Designing a minibinder against TcrX

The surface we are looking at is a patch of greasy side chains, mostly on helices, with a loop running alongside and charged residues around the rim. It belongs to the putative transcriptional regulatory protein TcrX from Planctomycetes bacterium Pla133, and our sequence may be just one domain of that protein. A 90-residue helical minibinder covers the patch. Every structure and outcome here is computed, and none comes from a binding measurement.

Here is the target: MLCSSGKEAPSASLEEIAMNAESDGGLGLIFVVDDEPMICELAVMALGRKGYQVEVASSVPEALERFKLLSSRLAAVIVDKNLPGSNGIDLIDTFRLTVPDLPALLISGELMTGDGSFTGPTAVVGKPFRLEELSATLAEVIARRGR

And here is the starting binder: PSEEEERRPLTERERRLLEKAVEEGIRYLEEGFDLEAFRNLKEISESEEIPRRYLREYLQIGFRGLMEPDQREESIEELREFMRRIREEQ

Co-folded model of the target and the binder:
Amino acid sequence: MLCSSGKEAPSASLEEIAMNAESDGGLGLIFVVDDEPMICELAVMALGRKGYQVEVASSVPEALERFKLLSSRLAAVIVDKNLPGSNGIDLIDTFRLTVPDLPALLISGELMTGDGSFTGPTAVVGKPFRLEELSATLAEVIARRGR
Amino acid sequence: PSEEEERRPLTERERRLLEKAVEEGIRYLEEGFDLEAFRNLKEISESEEIPRRYLREYLQIGFRGLMEPDQREESIEELREFMRRIREEQ
């Protein structure tokens, strides 16, 4: 579910927009990179309900292209550690060439110890995960930006 | 689906498939395996075998339990009640 398209209001579109927005994005824009469609769909729904705007990419090439357009607006990225033919940590490092203090949340099925190899605000959420853990960890890593 | 298809009782096969999905969904919600719970809901929503009224009820309760943590325990109990109903329907 890439963007449940917020349907435009009917004939009185300005009034419909003022009446309600499905997601206003008040907490910021999150970019999720995961080749598993279910994770992307879940993130859009869950984080959208929390008040984030969410963009997704399902591959590294797509992520690099979209990042060019999104980078100045991102509050954080969420990246799966295991991407086809690539490592999510490397992708985060690449994003940080452009936005050095970009908050990042890494989703990993492997035990991750804080070995200190990360160059900016980073948090790790293990699989399986709870949505409460995902959202709380995301908020925490965002709060660390610029500190 | 037609109204007649929606109103008929479950066949034994349909009941078994739905029971399995609901049992797994409850377990995933209890264990906090939220991705797996979501996958369970999505996969059953695409079923062409189970009458839509049963899927709709499962999806409504299960999705609430997944997305509303404060209502998770209540949703799990509703799913158990749903399980009892479909088991007794025969």

The binder meets the target with its third and fourth helices and the neighbouring loops. Each round makes one substitution in the current lead, the best design so far, and compares the result with that lead.

We begin with F63L, in the binder's fourth helix, and predicted binding is about the same. The phenylalanine rests on target M45, while the leucine lies against L14, I17 and A18. Elsewhere, binder K42 pairs with target E15, and binder R52 and L59 reach target P10 and I17. These contacts bring no net advantage, so the starting design remains the current lead.

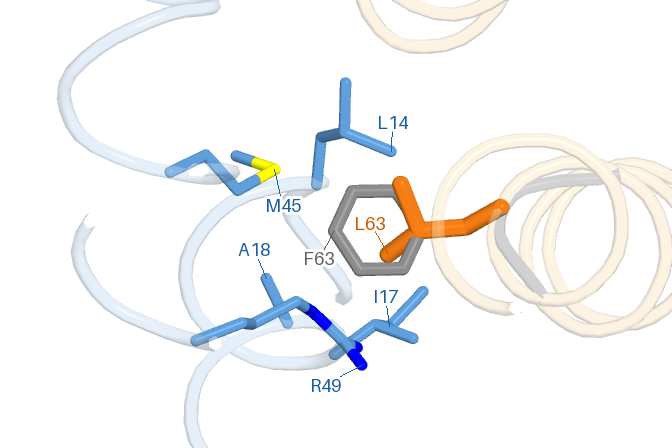
F63L near target L14, I17, A18, M45 and R49, with the old side chain gray, the new one orange and target residues blue. Dashes in these pictures mark polar contacts in a single prediction; some don't hold up in repeat predictions, and the text doesn't count them.

D34L, in the third helix, is predicted to weaken binding severely. The aspartate lies against target R130 and L131 and hydrogen-bonds to the backbone of L131. A leucine side chain cannot make that bond, which may be why the variant has no reliable placement on the target. We keep the aspartate.

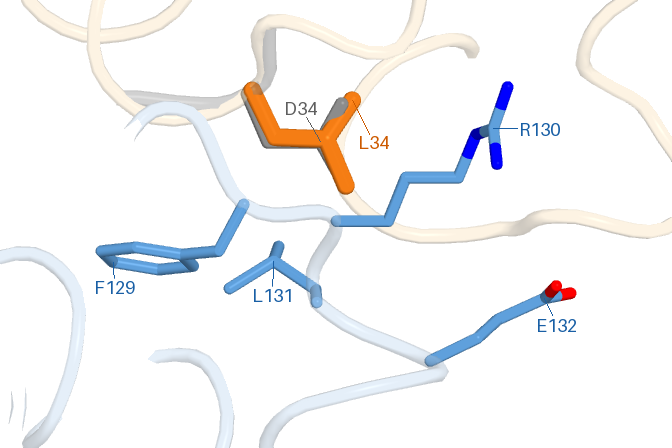
D34L with target F129, R130, L131 and E132.

One turn along the helix comes F38V, which is predicted to diminish binding greatly. The phenylalanine spreads across target M38, E41, L42 and M45. Valine is hydrophobic too, but probably too short to cover that surface, and the complex can no longer be modelled with confidence. F38 stays.

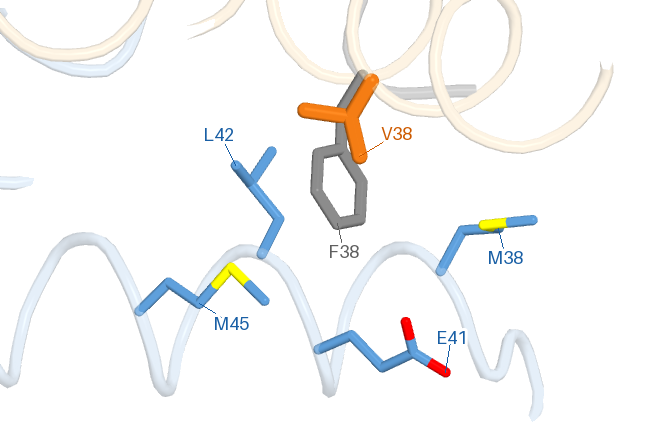
F38V with target M38, E41, L42 and M45.

Now take E68Q, in the loop after the fourth helix. It is predicted to weaken binding. The glutamate forms a salt bridge with target R49, whereas glutamine, similar in size but neutral, only grazes the arginine. That points to the charge as the useful feature, and we leave E68 in place.

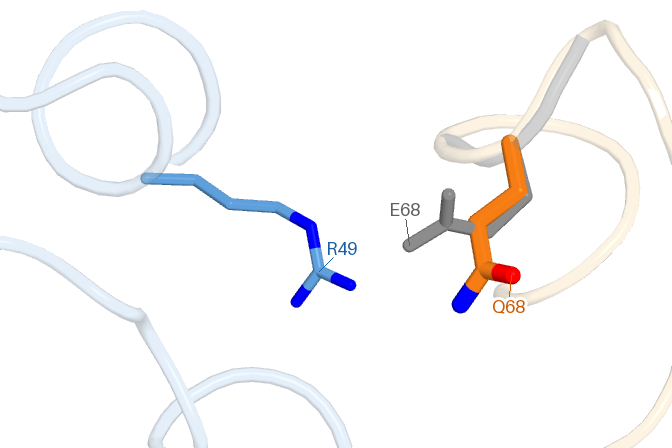
E68Q beside target R49.

Back in the third helix, K42E is predicted to diminish binding sharply. The lysine leans on target M38 and forms a salt bridge with E41. Reversing its charge would put two acids side by side, a plausible reason why no dependable binding arrangement emerges. The current lead is unchanged.

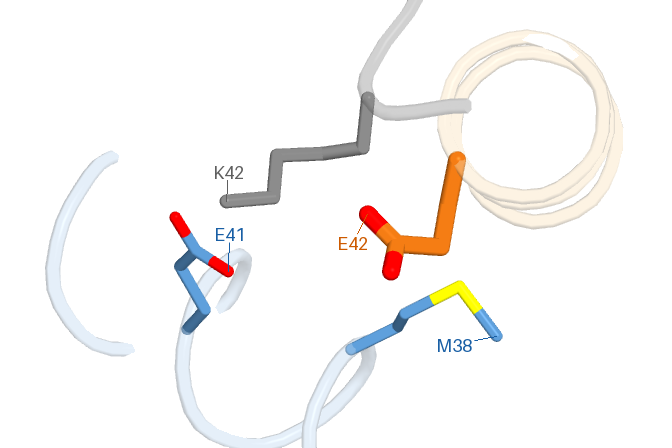
K42E with target M38 and E41.

F33G, in the loop before the third helix, is predicted to boost binding. The phenylalanine sits on target P128, and glycine merely brushes P128 and F129. Nearby, the backbone of binder L29 gains a hydrogen bond to target R130, and binder D34 forms a salt bridge with that arginine, although it also approaches the like-charged E132. Perhaps removing the ring lets the loop settle differently. This becomes the current lead.

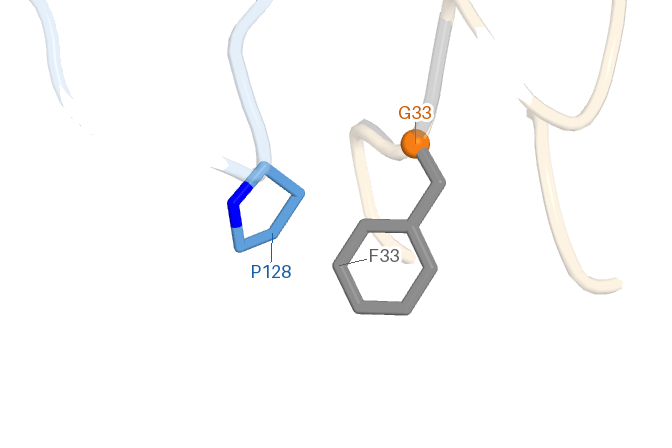
F33G beside target P128.

On that G33 background we try P69E, which is predicted to weaken binding drastically. The proline, in the loop after the fourth helix, rests against target E132, and the variant has no trustworthy docked structure. An acid near E132 or a looser loop could be responsible, but we have no new contacts to judge by. The substitution is dropped.

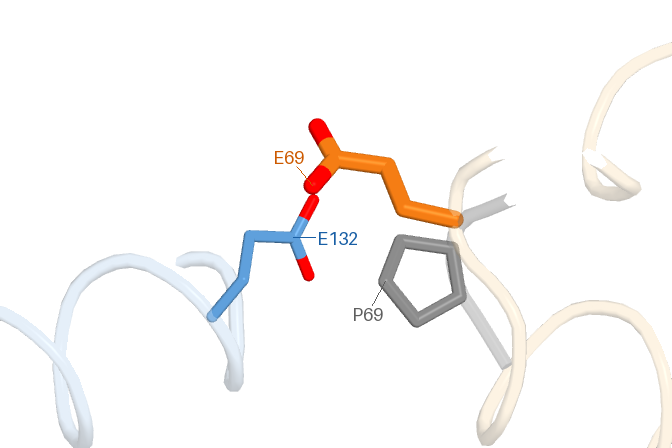
P69E beside target E132.

With G33N, the next substitution, the design is predicted to bind more strongly. Asparagine restores the packing on target P128 that glycine scarcely offers, and binder R39 and M67 pick up target M38 and M45. The L29 hydrogen bond goes, as does the D34 salt bridge, but so does the awkward closeness of D34 to target E132. A modest polar side chain seems to suit this loop, and N33 is carried forward.

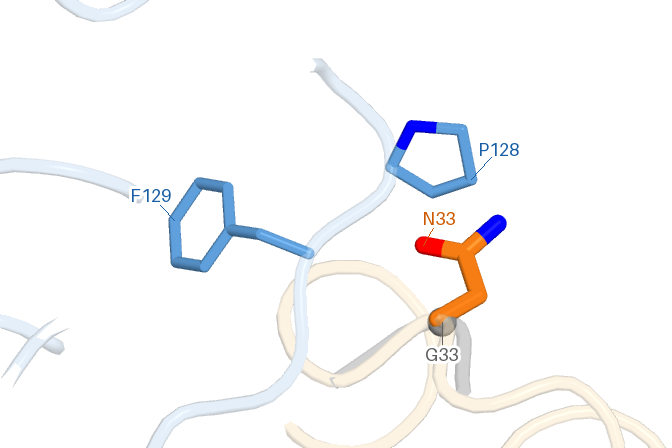
G33N with target P128 and F129.

In the fourth helix, L66V is predicted to diminish binding. Leucine packs against target L131, while the shorter valine only skims L42 and L131. Binder L35 gains contact with L42, but the backbone hydrogen bond between binder D34 and target F129 disappears. Leucine's reach appears to help seat this region, so we retain it.

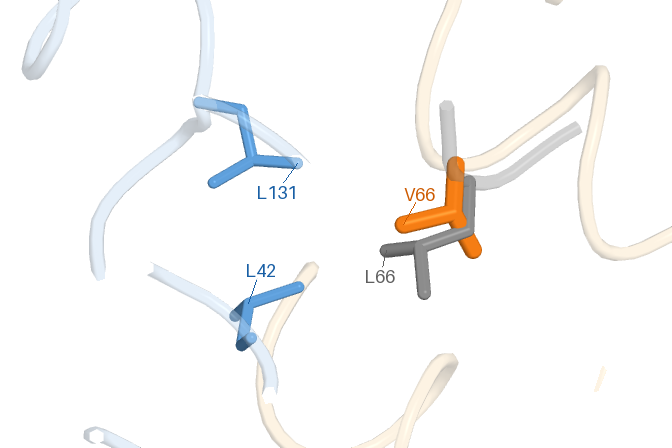
L66V with target L42 and L131.

R52K, earlier in the same helix, is predicted to leave binding essentially unchanged. The arginine has no persistent partner in the current lead. Lysine touches target P10, and binder L59 meets A12, but these contacts near the start of the target chain seem to add little. We stay with arginine.

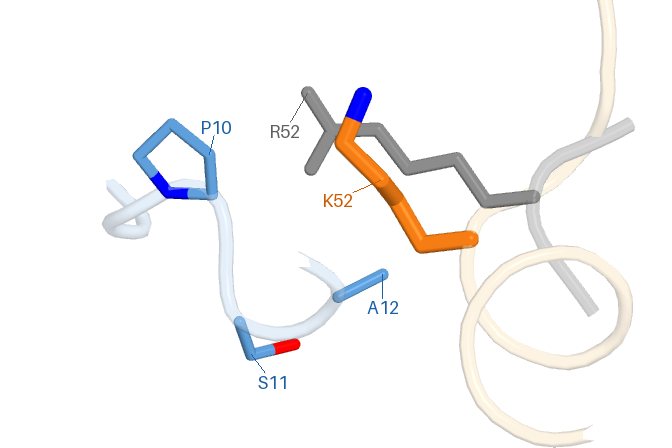
R52K near target P10, S11 and A12.

Then comes E68K, and it is predicted to weaken binding. In place of a salt bridge with target R49, we have a positive lysine close to a positive arginine. Both the neutral and the positive replacement do worse than glutamate, which supports keeping a negative charge here.

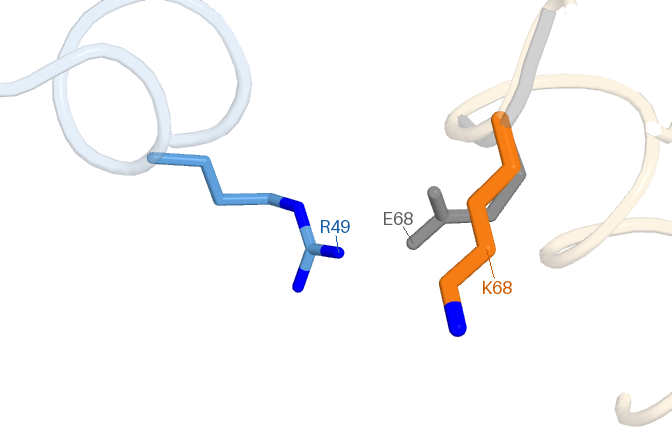
E68K beside target R49.

For F38E, the prediction is that binding diminishes greatly. A charged carboxylate replaces the ring that covers target M38, E41, L42 and M45, and no convincing complex results. Taken with valine, this suggests that the site needs both bulk and hydrophobic character. Phenylalanine stays.

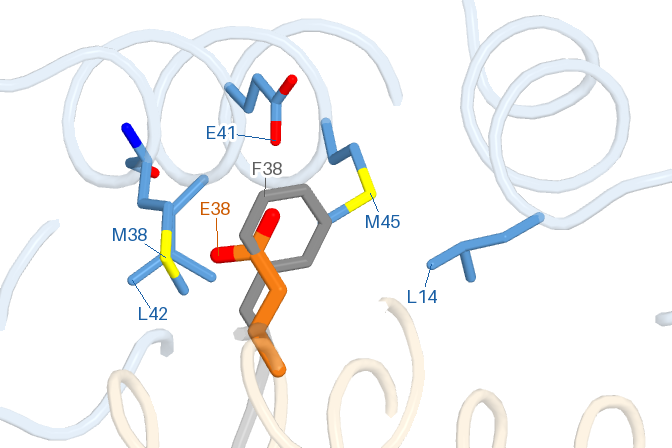
F38E with target L14, M38, E41, L42 and M45.

D34W is predicted to weaken binding severely. In the current lead, the aspartate nestles against target R130 and L131 and hydrogen-bonds with the backbone at F129 and L131. With tryptophan, the binder's position becomes uncertain. Like leucine, it probably cannot stand in for a small hydrogen-bond acceptor, and we discard it.

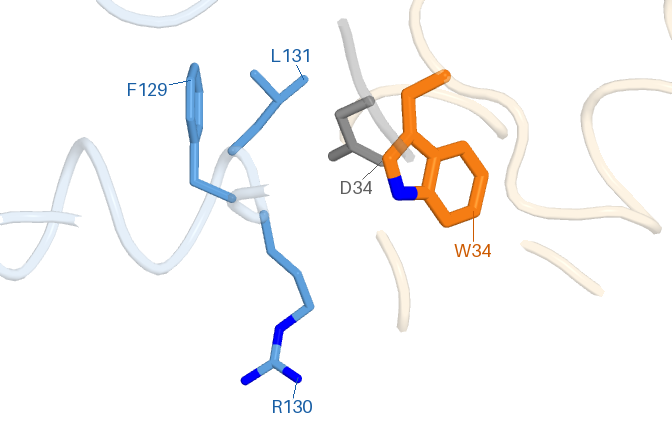
D34W with target F129, R130 and L131.

We turn to R52I, which makes no appreciable difference to predicted binding. Isoleucine lies against target S11 and A12, where arginine has no lasting contact. Position 52 thus appears to tolerate quite different chemistry without rewarding it, and the current lead stands.

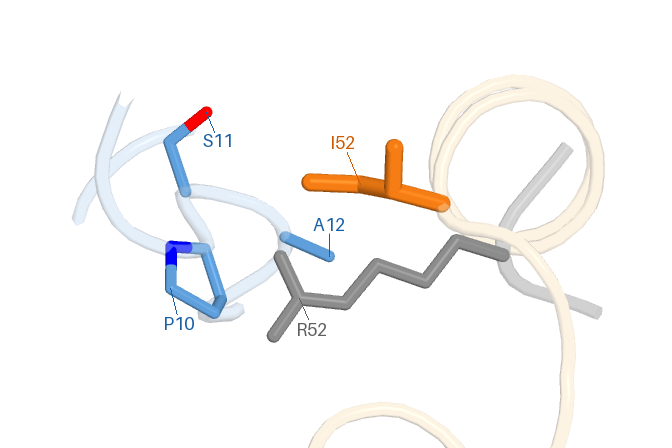
R52I near target P10, S11 and A12.

Q60K, also in the fourth helix, is predicted to have little effect on binding. Neither glutamine nor lysine holds a contact with the target, so the added charge presumably has nothing to work with. We keep Q60.

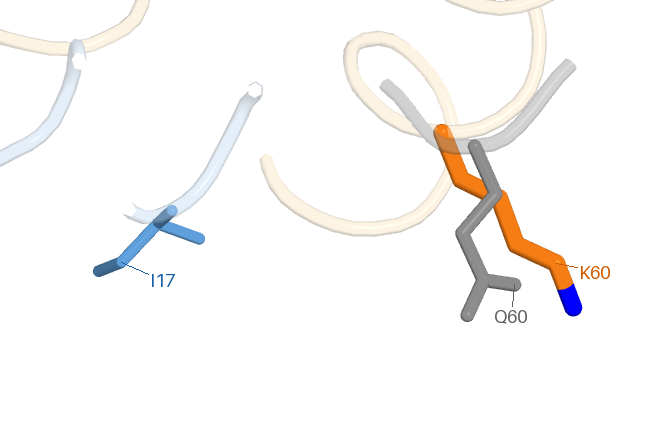
Q60K near target I17.

Now we make P69E with asparagine at position 33, and it is predicted to strengthen binding. Where proline touches target E132, glutamate lies against both R130 and E132 and forms a salt bridge with R130. Binder F38 also reaches target L14. This variant becomes the current lead.

Notice that the same substitution fares very badly with G33, and the two backgrounds differ only at position 33. One possible explanation is that the G33 lead already uses target R130 for contacts with binder L29 and D34, whereas the N33 lead leaves it freer to meet a new acid.

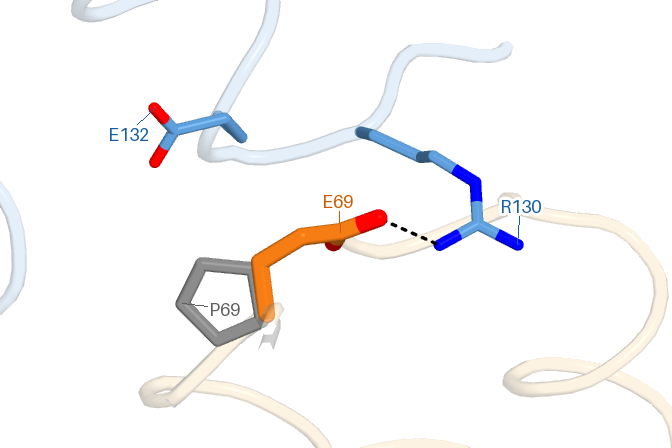
P69E with target R130 and E132.

L66G is predicted to diminish binding sharply. Without a side chain, this position hardly reaches target L131. The backbone bond from binder D34 to target F129 is lost, as with valine, and binder R72 no longer rests on target R130. Trimming leucine further appears to cost more packing, and glycine may also loosen the helix. L66 remains.

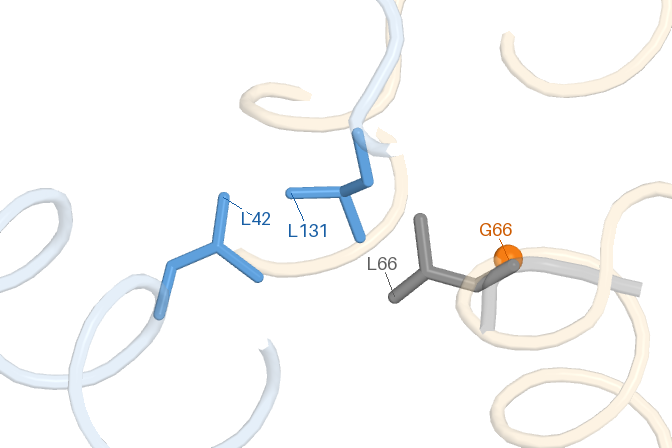
L66G with target L42 and L131.

D34I is predicted to weaken binding greatly. Isoleucine does pack against target L42, F129, R130 and L131, but the hydrogen bonds to the target backbone are gone. Binder N33 leaves target P128, binder R39 loses its salt bridge with target E36, and binder E69 moves close to the like-charged E132, although binder R72 is relieved of a similar encounter with target R130. Extra packing seems a poor exchange for aspartate's polar fit, and we keep D34.

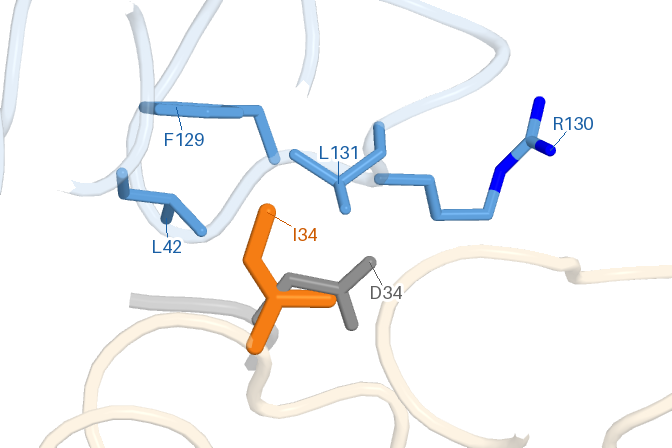
D34I with target L42, F129, R130 and L131.

The best design overall carries F33N, reached by way of glycine, and P69E. It is predicted to bind far more strongly than the starting binder, and its interface is modelled with confidence.

Here is its sequence: PSEEEERRPLTERERRLLEKAVEEGIRYLEEGNDLEAFRNLKEISESEEIPRRYLREYLQIGFRGLMEEDQREESIEELREFMRRIREEQ

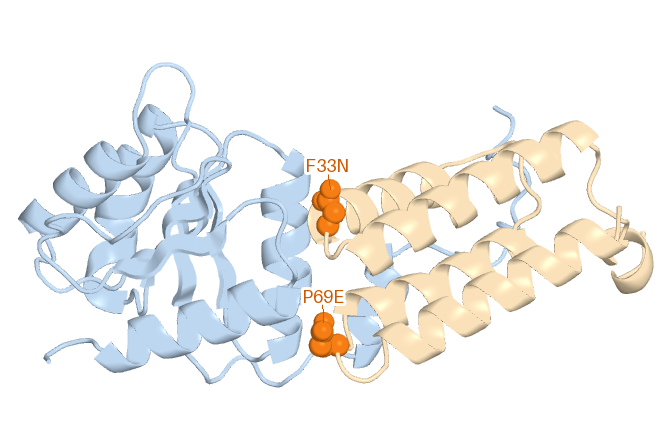
The final complex, with the target pale blue, the binder pale orange and the side chains that differ from the start as orange spheres.

So what does this target want from a binder? In the centre, the predictions favor substantial hydrophobic side chains: phenylalanine at binder position 38, over target L14, M38, L42 and M45, and leucine at 66, against L131. Shrinking either, or putting an acid at 38, is predicted to weaken binding. Binder L35 and M67 add to this packing, though neither is varied here.

Along the target's loop, the predictions favor aspartate at binder position 34, with its hydrogen bonds to the backbone, over every hydrophobic replacement tried. Next door at 33, they favor asparagine against target P128 over glycine or phenylalanine.

Around the rim, they favor complementary charges: binder K42 facing target E41, binder E68 facing target R49, and binder E69 facing target R130, an advantage seen with N33 and reversed with G33. Binder positions 52, 60 and 63 tolerate the substitutions tried without gaining from them. The changes to avoid, by these predictions, are thinning the hydrophobic centre, trading backbone hydrogen bonds for bulk, and neutralizing or reversing a paired charge.